The target was protein Rv0786c from Mycobacterium tuberculosis.

Target sequence: MQLTHFGHSCLLAEFGQTRLLFDPGTFSHGFEGITGLSAILITHQHPDHIDVTRLPTLLEDNPAAELYADPQTAAQLGEPWRAVHVGDELPLAELTVRAVGGCHAVIHPEIPVIENISYLVGDSKHRARLMHPGDALFVPGEQVDVLATPAAAPWMKISEAVDYLRAVAPARAVPIHQAIVAPDARGIYYGRLTEMTTTDFQVLPEESAVTF

Starting minibinder sequence: SLEMELREHAEFLVKNPDDLPKFLKELKEFMKKHFGDDPEAMKALDEFLKEVEKGGDPKKAFRAFYQKMKRHKFRQ

Predicted structure:
Amino acid sequence: MQLTHFGHSCLLAEFGQTRLLFDPGTFSHGFEGITGLSAILITHQHPDHIDVTRLPTLLEDNPAAELYADPQTAAQLGEPWRAVHVGDELPLAELTVRAVGGCHAVIHPEIPVIENISYLVGDSKHRARLMHPGDALFVPGEQVDVLATPAAAPWMKISEAVDYLRAVAPARAVPIHQAIVAPDARGIYYGRLTEMTTTDFQVLPEESAVTF
Amino acid sequence: SLEMELREHAEFLVKNPDDLPKFLKELKEFMKKHFGDDPEAMKALDEFLKEVEKGGDPKKAFRAFYQKMKRHKFRQ
Repeated sequence: MQLTHFGHSCLLAEFGQTRLLFDPGTFSHGFEGITGLSAILITHQHPDHIDVTRLPTLLEDNPAAELYADPQTAAQLGEPWRAVHVGDELPLAELTVRAVGGCHAVIHPEIPVIENISYLVGDSKHRARLMHPGDALFVPGEQVDVLATPAAAPWMKISEAVDYLRAVAPARAVPIHQAIVAPDARGIYYGRLTEMTTTDFQVLPEESAVTF
Repeated sequence: SLEMELREHAEFLVKNPDDLPKFLKELKEFMKKHFGDDPEAMKALDEFLKEVEKGGDPKKAFRAFYQKMKRHKFRQ
């Protein structure tokens, strides 16, 4: 598996020739001009996870990509977007993508909770090679090889990030959602995740593939 | 696999927008060679060709065609 981070929560995951793009949002860069996608997967409706202004060109460049989103996003975008519900299994070549979670993390008790799909990507050998939780701290209750772990968010304390990473206990983790933190300050969050967990934590370079 | 070859036609269409006649010729040849005895596959091709012939967007038409082929041949 190769992972390329396009900033914030946008990841390209490559399993041989099968290419999955997650959350091409407004804080993400360098995913423009990507071709050969097998699927585009959206976790939830917030603009930092789906950039509706760049999306039409991305779809035109990937006419064979499956288009999956949480039910609220899929309803807003309409066909050809397909709504994904918790418990769904999406066959994608040699992969099975499973939908778990279902709810965005609580921002404030007075703000209604919206839908969020967390995605588990598995193959014939490993049920969860990659987990992309979106904007949630959902613990899947199974072994995860690589977790795309939220590093910082307005709905999360740094202690909750550490506790989430401990609770999932993945073999490896890469940070997402860090665009809301100034570049010079991101090390505070990464340092806690590295020092206070036993997980192999690795910050991905932007726009460069890393083999896992 | 035949799915990967069909996906290569999608990439040709994207990378060579000014050469629609070559794309159509190669897609027709591929479909006849591998699916010529499959009425449902050939019907999906005919629907695609008619949409493009009447001036529809080839990339949007290909998406609909590819989804029909995927449901018919490649998801089972």

All structures and effects described here came from computation, with outcomes judged by interface scores, and none was measured experimentally.

The first step was M4F, in binder helix 1, where the methionine lay against target Q17. Predicted binding was reduced. The variant could not be placed reliably on the target, so there were no contacts to explain why the ring fared worse than the flexible methionine.

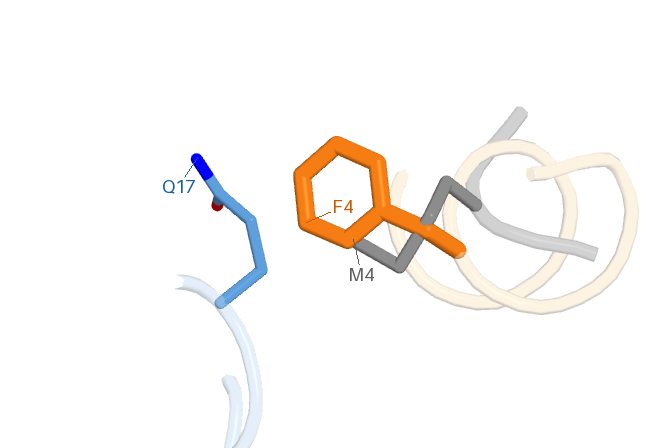
M4F beside target Q17, with the old side chain in gray, the new one in orange and target residues in blue. Dashes in these pictures mark polar contacts in a single prediction; the text goes by what most predictions agree on, which may be fewer bonds.

The second step, M4F+A10G, repeated that substitution and also changed a helix 1 alanine that grazed target P63 and A64. The pair was far inferior to the starting sequence by the score. No dependable binding mode emerged, and glycine, which removes a methyl group and tends to loosen helices, probably added to the cost of M4F.

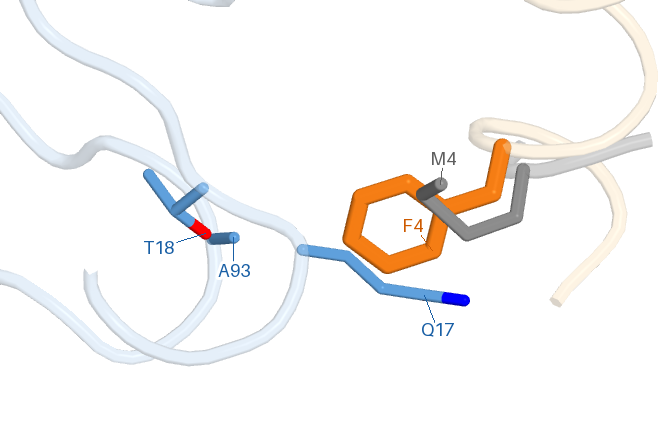
M4F within the double substitution, with target Q17, T18 and A93.

V14W replaced a helix 1 valine that rested on target D61 and P63. This greatly reduced predicted binding and left the binder's position uncertain. The indole was probably too large for the space against this target loop.

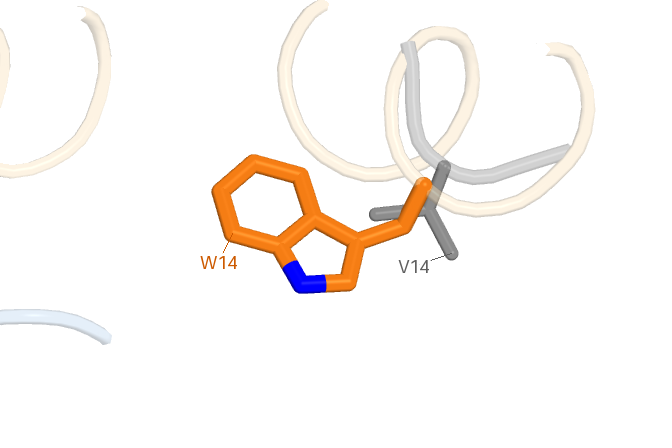
V14W, with the old binder overlaid on the new pose and no target residue near enough to draw.

Next came R63N+R75Y. From helix 4, binder R63 hydrogen-bonded to the target backbone at L59, N62 and A65 and lay against P63, L67 and P80, while binder loop residue R75 only brushed target P91. By the score, the variant was much inferior, and it had no well-defined placement. Asparagine presumably could not reach the backbone carbonyls available to arginine, although the tyrosine may also have contributed.

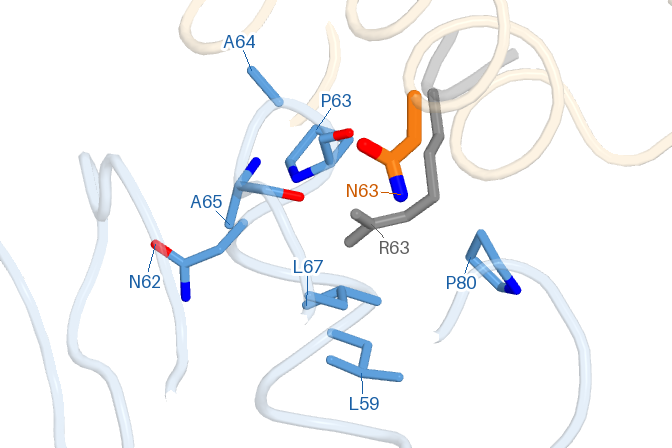
R63N among target L59, N62, P63, A64, A65, L67 and P80.

In M4F+E51A+K70V, the methionine beside target Q17 changed along with binder E51, in helix 3, which had no steady target contact, and K70, in helix 4, which formed a salt bridge with target E66. Predicted binding improved, and this became the parent sequence. F4 still met Q17, and V70 lay against E66 without the charge pair. Elsewhere, binder R75 settled onto target P91 and hydrogen-bonded to its backbone, while binder E3 came near the like-charged E66. Since M4F alone had been unfavorable, the gain probably arose from the other substitutions or from the combination.

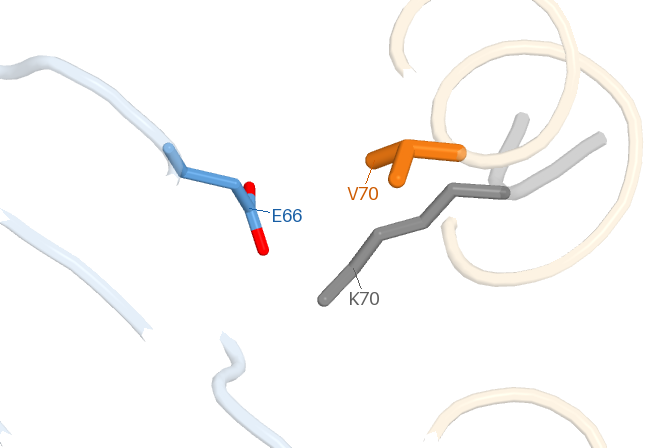
K70V next to target E66.

F4L+R7F+Y66M altered three contacts: binder F4 with target Q17, R7 of helix 1 with target S38 and A64, and Y66 of helix 4 with target A64. A large reduction in predicted binding followed. The modelled complex was unreliable, but changing both side chains around A64 may have removed support from the two helices at once.

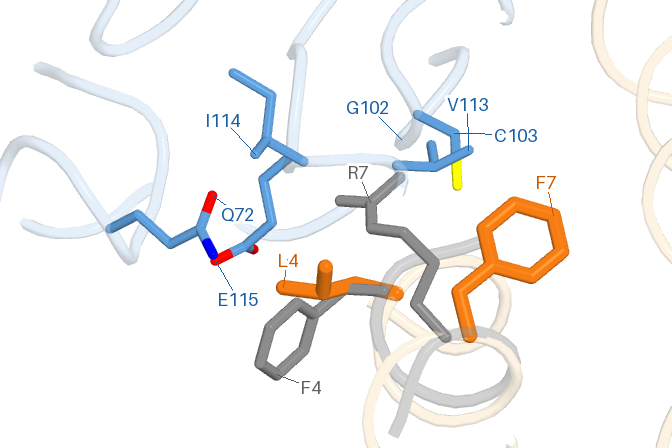
R7F and F4L, with the old binder overlaid on the new pose, near target Q72, G102, C103, V113, I114 and E115.

The next step was E11V+N16H. In the parent sequence, E11 of helix 1 hydrogen-bonded to target T35 and touched G36, whereas binder loop residue N16 had no consistent partner on the target. The variant was superior by the score, and both substitutions were carried forward. V11 only skimmed T35 and G36, and H16 made no steady contact, so the contacts did not explain the gain. Removing a negative charge near an acidic stretch of the target was one possible cause.

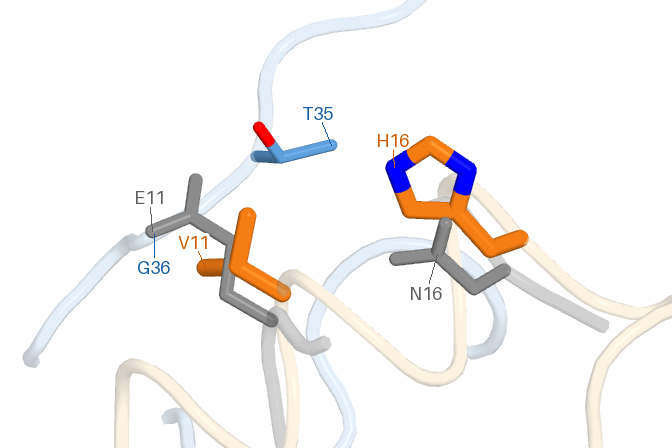
E11V and N16H, with target T35 and G36.

E3K+V70T changed two neighbors of target E66: the like-charged E3 in helix 1, and the valine that lay against it. Predicted binding was sharply reduced. K3 did form a salt bridge with E66, and T70 kept its contact, but binder R75 lost the bridge it had by then made to that glutamate. Added contacts elsewhere, including a hydrogen bond from binder Q67 to the backbone of target P80, did not compensate. The lysine may have displaced a better partner, or position 70 may have preferred a nonpolar side chain.

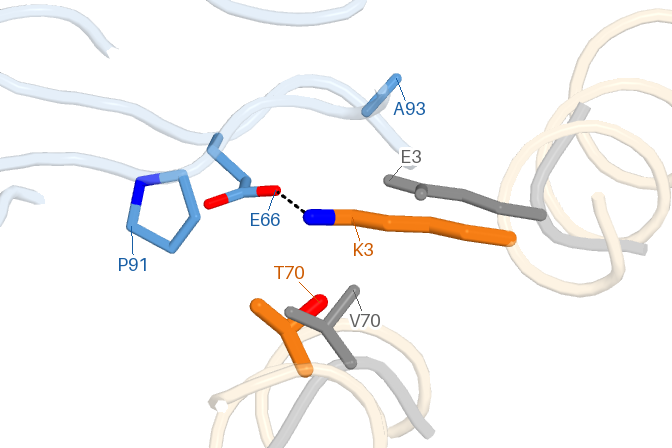
E3K and V70T, with target E66, P91 and A93.

R7L+V14M+V70G replaced the arginine on target S38 and A64, the valine on target D61 and P63, and the valine on target E66. The result was far inferior to the parent sequence by the score, with no trustworthy arrangement of the two chains. Loss of the arginine, crowding at position 14 and a glycine within helix 4 were all plausible causes.

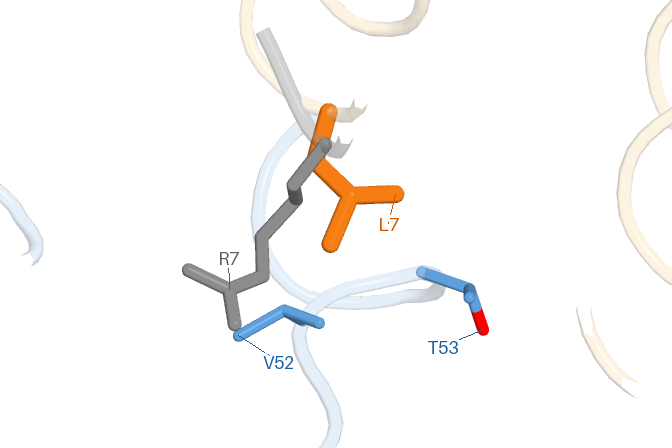
R7L, with the old binder superposed on the new pose, near target V52 and T53.

V14K then changed only the valine facing target D61 and P63. It strongly reduced predicted binding. Although lysine could in principle pair with D61, no convincing complex formed. Together with the tryptophan result, this suggested that the site needed a compact, nonpolar side chain.

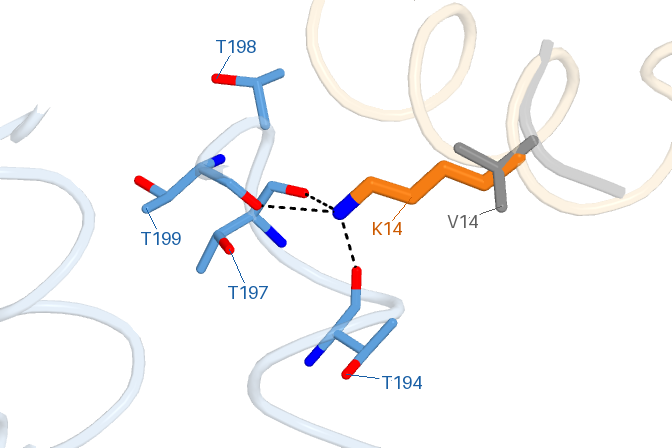
V14K, with the old binder superposed on the new pose, near target T194, T197, T198 and T199.

F4H exchanged the phenyl ring lying on target Q17 for an imidazole. Predicted binding was slightly improved, making this the new parent sequence. H4 preserved the packing and added a hydrogen bond to Q17. A small polar ring probably suited the glutamine amide better than a purely hydrophobic one.

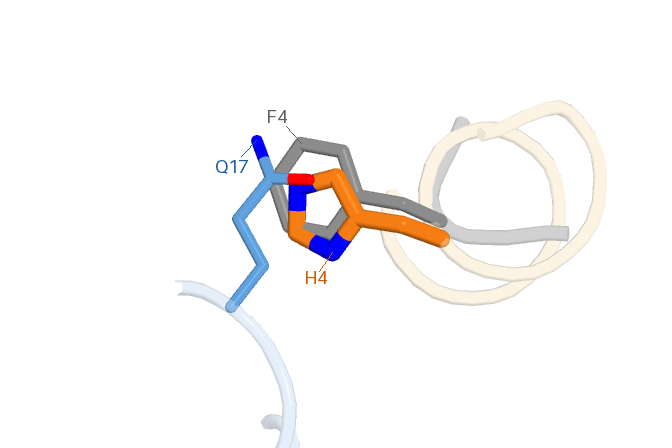
F4H beside target Q17.

R7S+V14Y+R63V followed. Binder R7 now lay on target G36, S38 and A64 and hydrogen-bonded to S38, and V14 sat on target D61 and P63. Binder R63 bonded to the backbone of target L59 and touched P63 and P80. The triple substitution was greatly inferior by the score. Its placement was uncertain, probably because two long hydrogen-bond donors had been shortened while a bulky ring entered the valine's site, though these effects could not be separated.

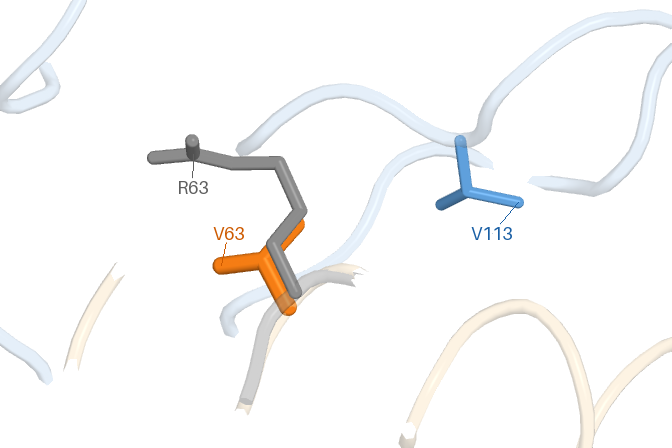
R63V, with the old binder overlaid on the new pose, near target V113.

K15N shortened a helix 1 side chain that leaned on target T35. Predicted binding was essentially unchanged, and the parent sequence kept its lysine. N15 scarcely reached T35, which suggested that this contact contributed little.

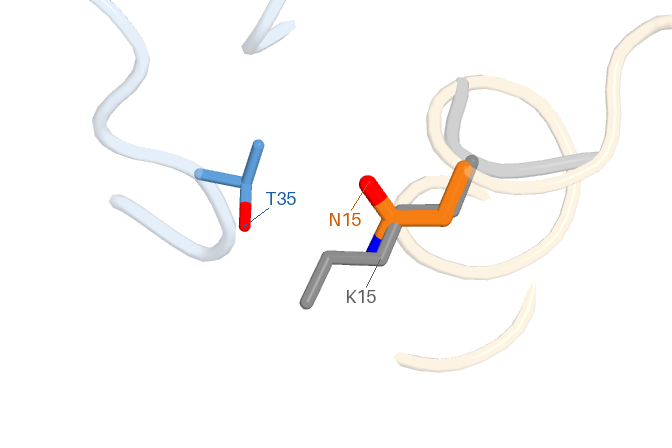
K15N next to target T35.

V70K+R71Y restored the original lysine in place of the valine on target E66 and replaced the adjacent helix 4 arginine, which had no steady target contact. The combination reduced predicted binding by a wide margin. K70 regained its salt bridge with E66 and hydrogen-bonded to the backbone of target P91. Binder R75, however, lost its hold on P91, bonding instead to target Y68 and approaching the like-charged target R82, and binder R7 left target G36. K70 may have competed with R75, although a contribution from Y71 could not be excluded.

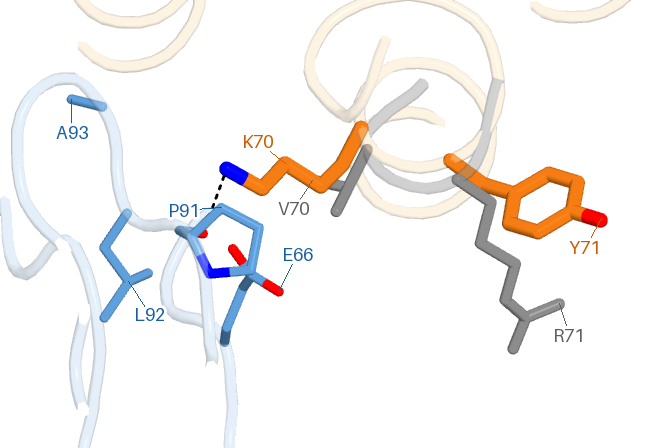
V70K and R71Y, with target E66, P91, L92 and A93.

H4R+R75K replaced the histidine bonded to target Q17 and the arginine that engaged target E66 and P91. By the score, this variant was far inferior to the parent sequence. K75 kept the same kinds of contact, but R4 left Q17 for a hydrogen bond to target T18 and a salt bridge with target E94. Binder R7 also lost its contact with target G36 and its hydrogen bond to S38. The longer side chain at position 4 may have shifted helix 1, but neither substitution was tested alone.

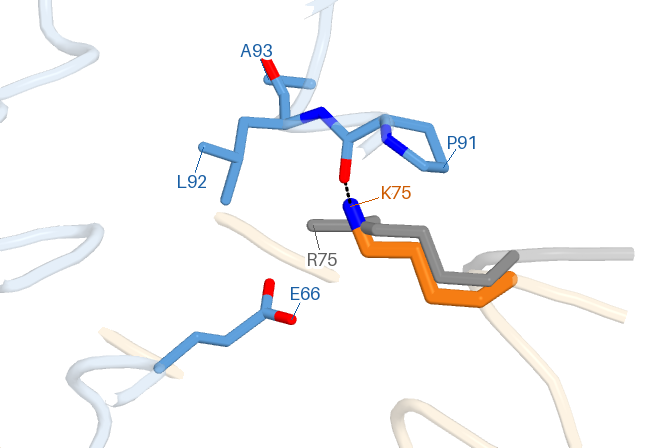
R75K, with target E66, P91, L92 and A93.

The best design overall carried M4H+E11V+N16H+E51A+K70V. Its predicted binding was greatly improved over the start, and its interface was modelled with confidence.

Final sequence: SLEHELREHAVFLVKHPDDLPKFLKELKEFMKKHFGDDPEAMKALDEFLKAVEKGGDPKKAFRAFYQKMVRHKFRQ

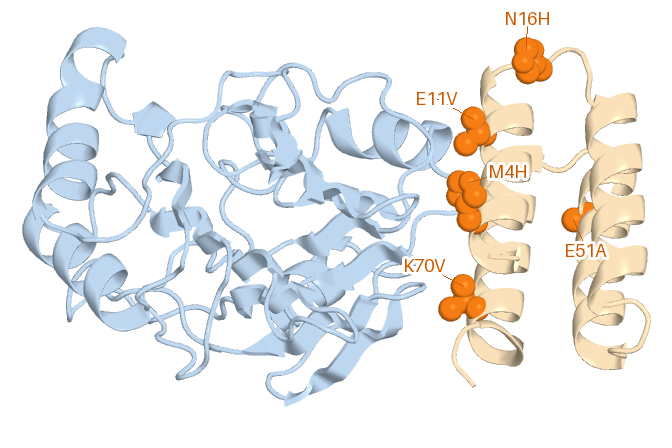
The whole final complex, with the target in pale blue, the binder in pale orange and the side chains that differ from the start as orange spheres.

The predictions favored a binder that laid helices 1 and 4 around target P63 and A64, covering them with A10, V14, F62 and Y66. Binder position 14 did best as a compact, nonpolar valine, as every variant with a larger residue there was far inferior. Long hydrogen-bond donors appeared to suit positions 7 and 63, where arginines reached target S38 and the L59 backbone, though both were only ever replaced alongside other substitutions. At the edges, the favored arrangement had a small polar ring at position 4 against target Q17, valine at 70 against target E66, and arginine at 75 spanning E66 and target P91. Positions 11 and 15 did not seem to need close contact with target T35.

The changes to avoid, on these predictions, were bulk or charge at position 14 and, less certainly, glycine in the contacting helices or shorter side chains at 7 and 63. Extra salt bridges were a poor guide: variants that gained one through binder K3, R4 or K70 each lost existing contacts at R7 or R75, and all had greatly reduced predicted binding.